The target is a DUF2171 domain-containing protein from an unclassified Stenotrophomonas.

Target sequence: MKYYDGQEVLLGDHVSLGGEMAGSVVAVIDTGEYSQGYLVEDWSYLSAGTLVISPDAGLVHYPVPDQDLVLIRRR

Starting nanobody, numbered sequentially along the chain: QVQLVESGGGLVQAGGSLRLSCAASGSSFIFVGMGWYRQAPGKQREVVATSTSGGSTYYADSVKGRFTISRDNDKNTVDLQMNNLKPEDTADYYCRADLYPSEHILETYWGQGTQVTVSS

The predicted pose of the binder on its target:
């Protein structure tokens, strides 16, 4: 899974969601990587993409690279 | 408000069959995922079977070949056909549904559960 600019999405990445919203990557479904509290059996049905947890938006799913999902910094 | 209502639970002898049904009400959204989870007394909740709007399915190893999930996107229902039931299938069964109320935001909904008891 990649950001729109071609960088790899990694667990724990701090990201922008646009609109001054920010979050953290909690799953990379394509690679089967899940943070604590996120079980593969709960989310793998989405088949692809990135899960982001945001205080402003809740749980957000990006199935493909998205211009609004921008890497701010690695964990 | 989305509400999920389960039905079809009950008491059945080992080797028997039950069909669980879950109907979503209060919304016309198509759910991206619907499925069945179960929780036995003193155990953690576990996934039983899931189905996507695209028709992909998942089954826990313990139920493969015995349980079949089916889904009707037009009616927003998901059913679980349970055959060759065993005492270890005894649990509260919960319906789960996931949808996008707006672009990318995921919301998960749970039913209140239906009890399945399999006697030996």
């Amino acid at each position: 899974m990649k950001y729109y600019d071609g960088q790899e999405v990694l667990l724990g990445d701090h990201v922008s969601l646009g609109g001054e919203m920010a979050g953290s990557v909690v799953a990379v479904i394509d690679t089967g990587e899940y943070s604590q509290g996120y079980l593969v059996e709960d989310w793998s049905y989405l088949s692809a993409g990135t899960l982001v947890i945001s205080p402003d938006a809740g749980l957000v799913h990006y199935p493909v690279p998205d211009q609004d999902l921008v890497l701010i910094r690695r964990r | 408000q989305v509400q999920l209502v389960e039905s079809g639970g009950g008491l059945v002898q080992a080797g028997g069959s039950l069909r669980l049904s879950c109907a979503a009400s209060g919304s016309s959204f198509i759910f991206v995922g619907m499925g069945w989870y179960r929780q036995a007394p003193g155990k953690q909740r576990e996934v039983v079977a899931t189905s996507t709007s695209g028709g992909s399915t998942y089954y826990a190893d313990s139920v493969k070949g015995r349980f079949t999930i089916s889904r009707d996107n037009d009616k927003n229902t998901v059913d679980l056909q349970m055959n060759n039931l065993k005492p270890e299938d005894t649990a509260d069964y919960y319906c789960r549904a996931d949808l996008y109320p707006s672009e990318h935001i995921l919301e998960t909904y749970w039913g209140q559960g239906t009890q399945v008891t399999v006697s030996s």

Every structure and binding outcome here comes from computation, and none has been measured.

## Step 1: Positions 33, 52 and 98

Leucine in place of the binder's Gly33, alanine in place of Thr52 and threonine in place of Asp98 are predicted to weaken binding greatly. In the template, the best design so far, all three positions face the target's Tyr45. Gly33 in CDR1 grazes it, Thr52 in CDR2 packs against it, and Asp98 in CDR3 adds both packing and a hydrogen bond. The variant has no reliable pose, perhaps because two established contacts are disturbed at once.

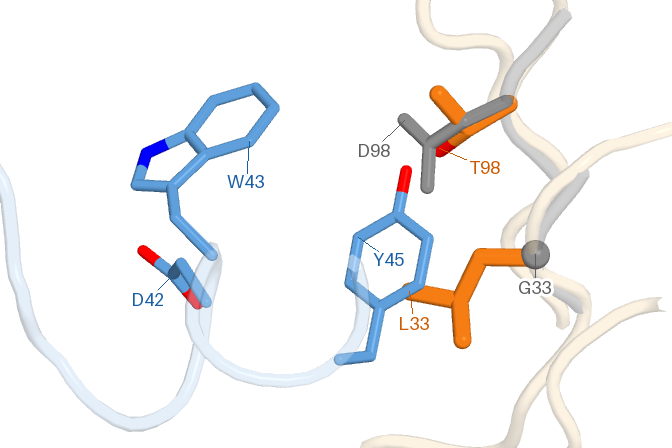
Leucine at 33 and threonine at 98, overlaid on the template's pose near target Asp42, Trp43 and Tyr45, with old side chains gray, new ones orange and target residues blue. Only one of the repeated predictions is pictured each time, with dashes for its possible hydrogen bonds; the description keeps to bonds found in a majority of the models.

## Step 2: Position 103

With arginine in place of Glu103, the model predicts stronger binding. This CDR3 glutamate has no stable partner, whereas arginine forms salt bridges with the target's Asp66 and Asp68. A positive charge beside two carboxylates plausibly outweighs the loss of packing between the binder's Leu106 and the target's His61. Arg103 enters the template.

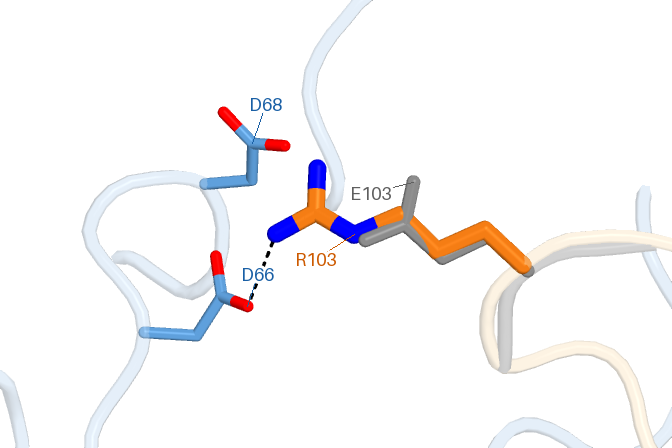
Arginine in place of Glu103, with target Asp66 and Asp68.

## Step 3: Positions 98, 100 and 105

Arginine in place of Asp98, tryptophan in place of Tyr100 and methionine in place of Ile105 bring a large drop in predicted binding. In the template, Asp98 hydrogen-bonds to the target's Tyr45, Tyr100 hydrogen-bonds to and packs against its His61, and Ile105 makes only glancing contact. Larger side chains may disrupt both hydrogen bonds, but no dependable pose emerges to show this.

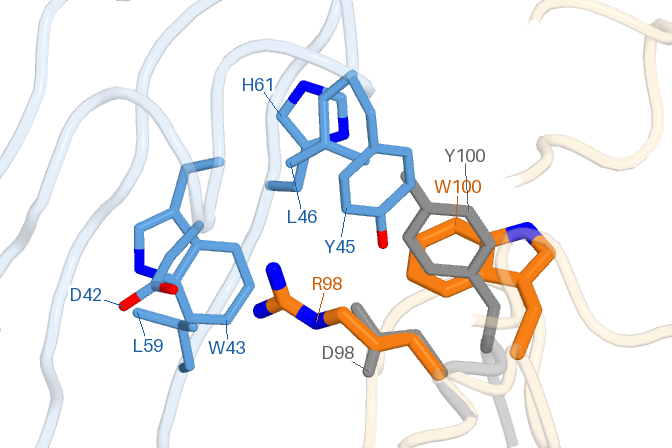
Tryptophan at 100 and arginine at 98, overlaid on the template's pose near target Tyr45 and His61.

## Step 4: Position 105

Arginine in place of Ile105 is predicted to weaken binding. Isoleucine brushes the target's Ala57, Leu59 and Val60, while arginine packs against Ala57. The binder's His104 and Leu106 also gain packing, on target Val60 and His61 respectively. These added contacts do not explain the decline, and the template keeps Ile105.

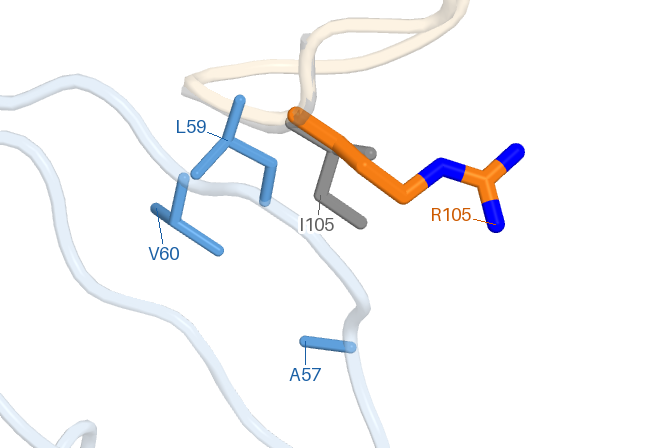
Arginine in place of Ile105, with target Ala57, Leu59 and Val60.

## Step 5: Positions 32, 58 and 105

Proline in place of Val32, lysine in place of Tyr58 and asparagine in place of Ile105 are expected to weaken binding sharply. Val32 packs against the target's Tyr45, Tyr58 in CDR2 just reaches its Glu41, and Ile105 lies lightly against a nonpolar patch. Asparagine may suit that patch poorly, but the variant cannot be placed with confidence and the cause stays open.

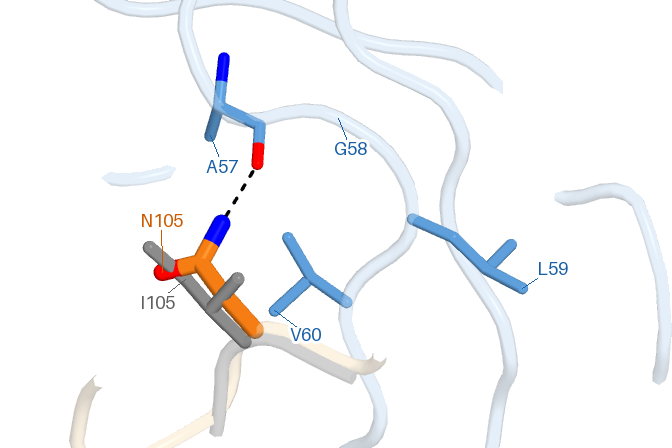
Asparagine in place of Ile105, with target Ala57, Gly58, Leu59 and Val60.

## Step 6: Positions 58, 100 and 106

Predicted binding falls steeply with leucine in place of Tyr58, leucine in place of Tyr100 and tryptophan in place of Leu106. Tyr58 has little contact to lose, but leucine at 100 lacks a hydroxyl for the hydrogen bond to the target's His61. Leu106 packs against the target's Trp43 and shares a backbone hydrogen bond with its Leu59, a setting that tryptophan could crowd. No reliable pose is found.

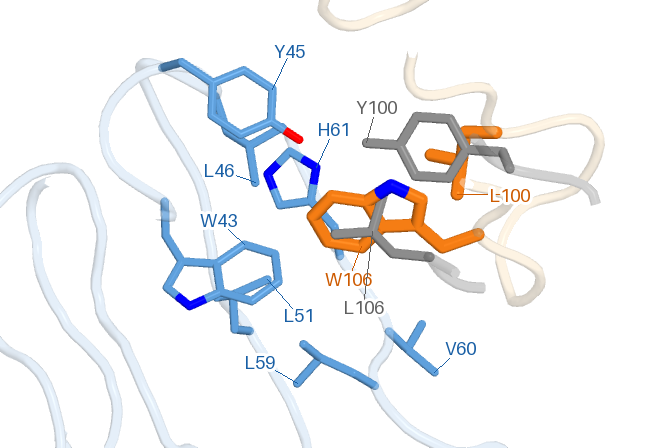
Tryptophan at 106 and leucine at 100, with target residues including Trp43, Leu59 and His61.

## Step 7: Positions 32, 104 and 106

Tyrosine in place of Val32, methionine in place of His104 and arginine in place of Leu106 are predicted to weaken binding severely. His104 hydrogen-bonds to the target's His61 backbone and Asp66, and packs against its Tyr62. Methionine cannot reproduce the polar side-chain contacts, arginine brings charge to the nonpolar site beside target Trp43, and tyrosine adds bulk by target Tyr45. Any of these could explain why the pose becomes uncertain.

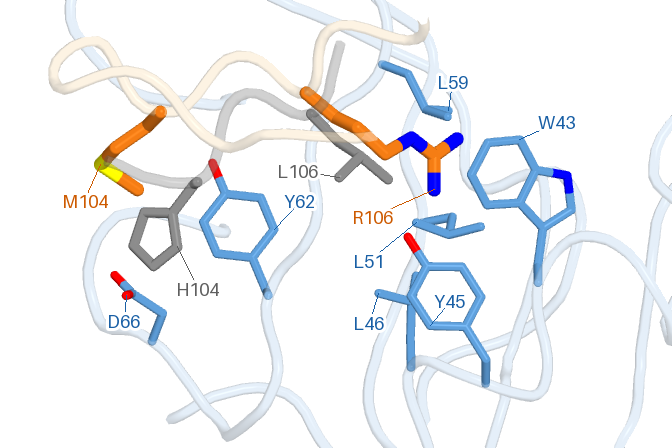
Methionine at 104 and arginine at 106, overlaid on the template's pose near target Trp43, Leu59, Tyr62 and Asp66.

## Step 8: Positions 33, 104 and 105

Leucine in place of Gly33, asparagine in place of His104 and arginine in place of Ile105 are predicted to strengthen binding greatly. Leu33 supplies a nonpolar side chain that packs against the target's Tyr45. Asn104 keeps both hydrogen bonds to the target's His61 backbone, though it gives up Tyr62 and Asp66. Arg105 packs against target Ala57, and the binder's Leu106 gains packing on target Leu46.

Arg105 alone lowered predicted binding in step 4, and Leu33 was part of the decline in step 1, so context matters and no single edit can take the credit. All three join the template.

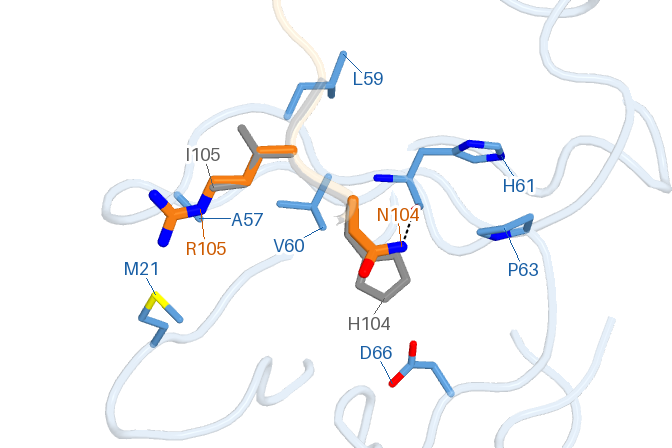
Asparagine at 104 and arginine at 105, with target residues including Ala57, His61 and Asp66.

## Step 9: Positions 104, 105 and 106

Serine in place of Asn104, serine in place of Arg105 and isoleucine in place of Leu106 leave predicted binding far weaker. The loop's backbone bonds to the target's His61 and Leu59 disappear. Ser104 has no stable partner, Ser105 grazes the target's Gly37, and Ile106 bonds to that glycine's backbone while packing against target Tyr38 and Trp43. The binder's Arg103 also loses its salt bridge to target Asp68. CDR3 appears to have slipped off the strand it pairs with.

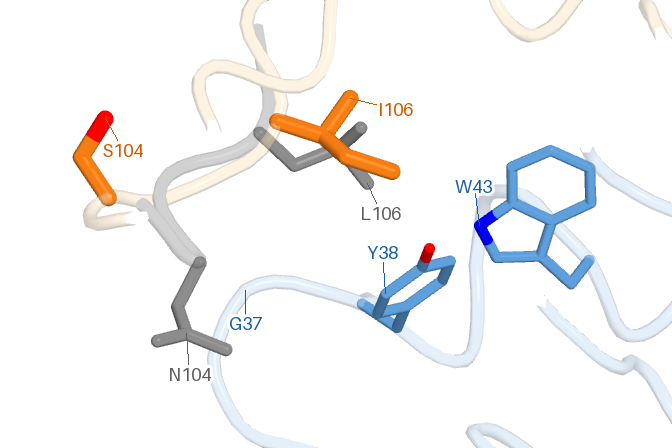
Isoleucine at 106 and serine at 104, with the template overlaid on the new pose near target Gly37, Tyr38 and Trp43.

## Step 10: Position 32

Proline in place of Val32 leaves predicted binding about the same. Valine packs against the target's Tyr45, while proline only skims it. That contact seems dispensable, perhaps because the binder's Leu33, Thr52 and Asp98 also engage the ring. The template keeps Val32.

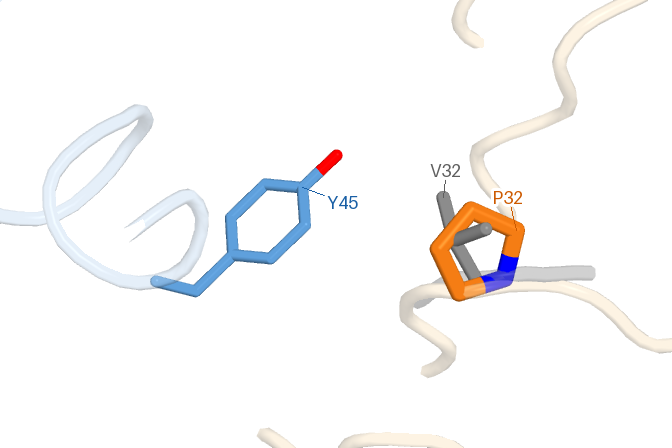
Proline in place of Val32, with target Tyr45.

## Step 11: Positions 96, 106 and 108

Asparagine in place of Arg96, phenylalanine in place of Leu106 and alanine in place of Thr108 are predicted to weaken binding greatly. Arg96 forms a salt bridge and a hydrogen bond with the target's Asp42, and short, neutral asparagine cannot supply the charge. Phenylalanine may overfill the space Leu106 occupies among target Trp43, Leu46 and Leu59, while Thr108 hardly meets Trp43 at all. Without a trustworthy pose, these explanations remain tentative.

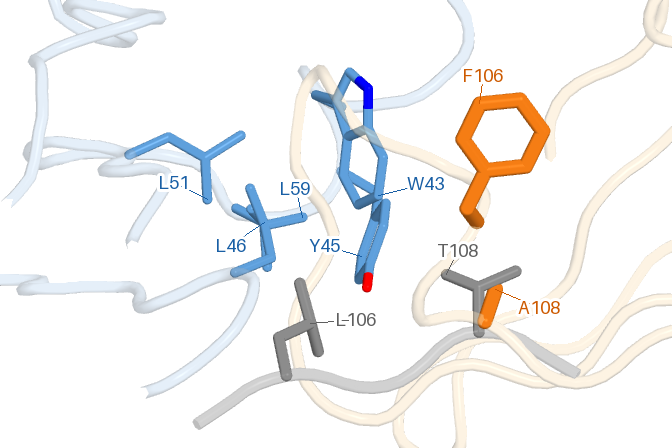
Phenylalanine at 106 and alanine at 108, overlaid on the template's pose near target Trp43, Leu46 and Leu59.

## Step 12: Positions 32, 103 and 105

Much weaker binding is predicted for proline in place of Val32, glutamate in place of Arg103 and aspartate in place of Arg105. No convincing pose remains. Proline alone made little difference, which points toward the two charge reversals. They remove the arginines that contact the target's Asp66, Asp68 and Ala57, and add negative charge that this acidic protein probably repels.

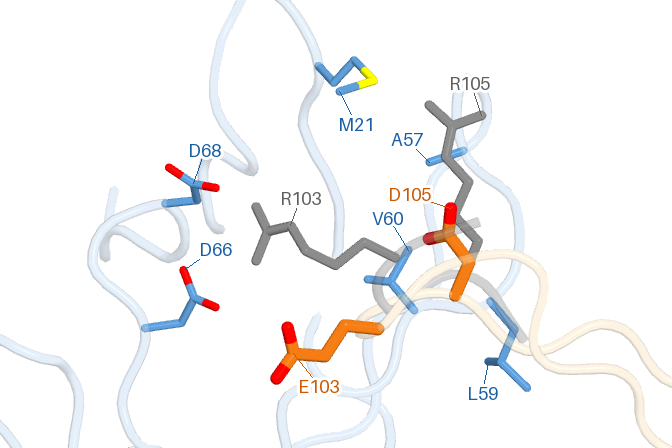
Glutamate at 103 and aspartate at 105, overlaid on the template's pose near target Ala57, Asp66 and Asp68.

## Step 13: Positions 32, 103 and 105

Proline in place of Val32, threonine in place of Arg103 and tryptophan in place of Arg105 are expected to weaken binding substantially. Pro32 again skims the target's Tyr45. Thr103 loses both salt bridges, while Trp105 packs against target Ala57 and Val60. The extra packing seems not to make up for removing two positive charges.

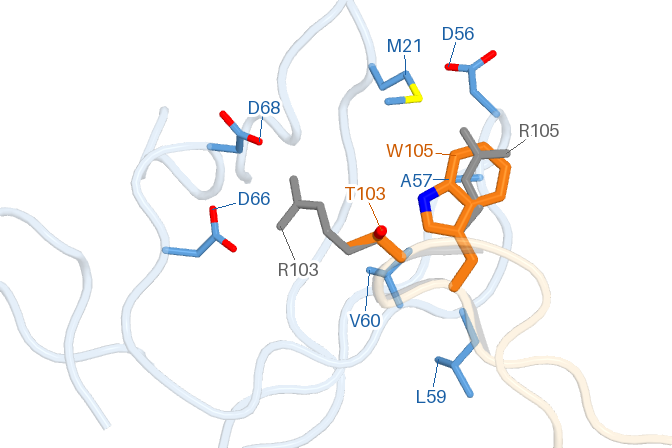
Tryptophan at 105 and threonine at 103, with target residues including Ala57, Val60, Asp66 and Asp68.

## Step 14: Positions 32, 99 and 107

Proline in place of Val32, valine in place of Leu99 and lysine in place of Glu107 are predicted to strengthen binding. Pro32 loosens the contact with the target's Tyr45, and CDR3 positions 99 and 107 have no stable target partner before or after. Direct contacts therefore do not explain the gain. Lysine could improve long-range attraction to the acidic target, or the edits could reshape the loops. All three are carried forward.

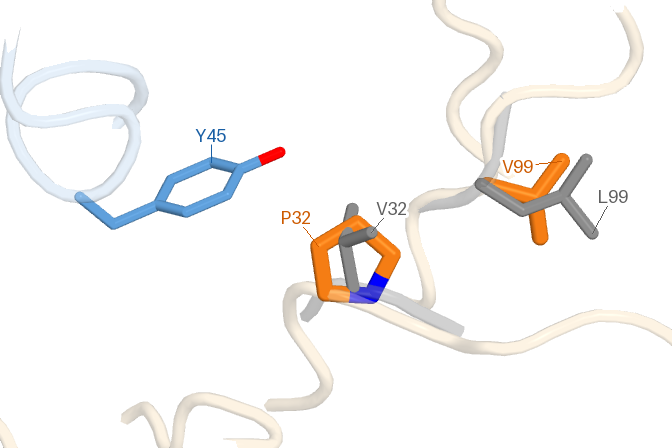
Proline at 32 and valine at 99, with target Tyr45.

## Step 15: Positions 103, 104 and 105

With glutamate in place of Arg103, histidine in place of Asn104 and threonine in place of Arg105, predicted binding weakens. Arg103 no longer holds stable salt bridges in this template, and glutamate finds no partner either. His104 keeps the bonds to the target's His61 and regains Tyr62 and Asp66, while Thr105 only brushes target Ala57, Leu59 and Val60. The less positive overall charge may cost more than histidine's contacts return.

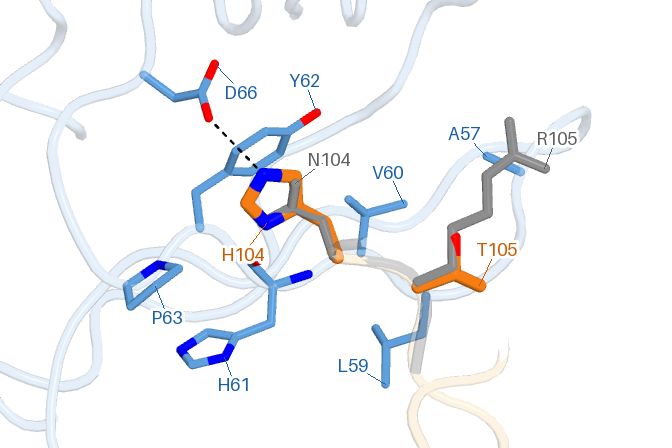
Histidine at 104 and threonine at 105, with target residues including Ala57, His61, Tyr62 and Asp66.

## Step 16: Position 104

Threonine in place of Asn104 is predicted to weaken binding. It preserves the backbone-to-backbone bond with the target's His61 and adds packing on Tyr62, but loses the second hydrogen bond to the His61 backbone. Both asparagine and histidine make that bond, so threonine's side chain may be too short to reach.

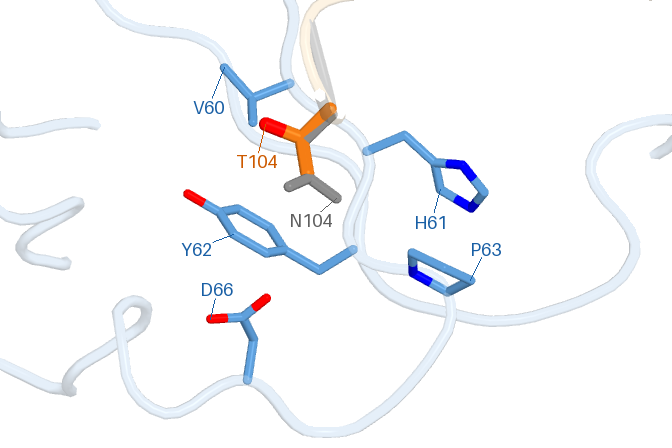
Threonine in place of Asn104, with target Val60, His61, Tyr62, Pro63 and Asp66.

## Step 17: Positions 52, 58 and 106

Histidine in place of Thr52, aspartate in place of Tyr58 and tryptophan in place of Leu106 cause a large loss of predicted binding. Histidine could disturb Thr52's packing on the target's Tyr45, aspartate brings a like charge near its Glu41, and tryptophan could crowd its Trp43, Leu46 and Leu59. The pose is too uncertain to separate these effects.

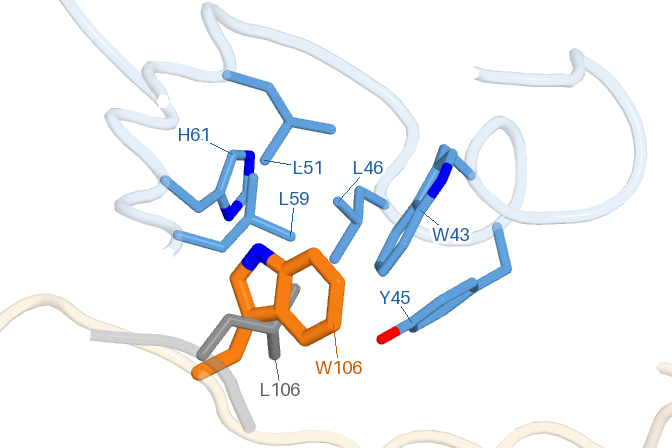
Tryptophan in place of Leu106, overlaid on the template's pose near target Trp43, Leu46 and Leu59.

## What the predictions favor

The best design is the template from step 14, carrying Pro32, Leu33, Val99, Arg103, Asn104, Arg105 and Lys107. It has a confidently modelled interface and is predicted to bind far more strongly than the starting nanobody.

Final sequence: QVQLVESGGGLVQAGGSLRLSCAASGSSFIFPLMGWYRQAPGKQREVVATSTSGGSTYYADSVKGRFTISRDNDKNTVDLQMNNLKPEDTADYYCRADVYPSRNRLKTYWGQGTQVTVSS

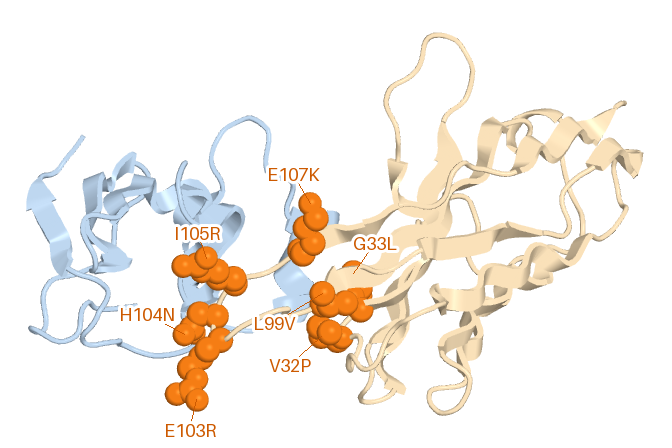
The final complex, with the target pale blue, the binder pale orange and side chains that differ from the start as orange spheres.

On the target's helical stretch, the predictions favor surrounding Tyr45 with the binder's nonpolar Leu33, compact Thr52 and hydrogen-bonding Asp98. The target's Asp42 takes a positive partner in Arg96 and a hydrogen bond from framework Tyr37, while framework Val47 packs against target Glu41.

Along the target's strand, they favor CDR3 backbone bonds from position 104 to His61 and from 106 to Leu59. Asparagine at 104 and tyrosine at 100 each add a hydrogen bond to His61, and leucine at 106 fits among target Trp43, Leu46 and Leu59. Every replacement of Leu106 accompanies a large predicted loss, though always alongside other edits.

Positive charge at 103, and possibly 107, appears to suit this acidic target, while arginine at 105 is favored only in combination. The predictions argue against adding acidic residues at 103 and 105, shortening the side chain at 104, or placing bulk or charge at 106.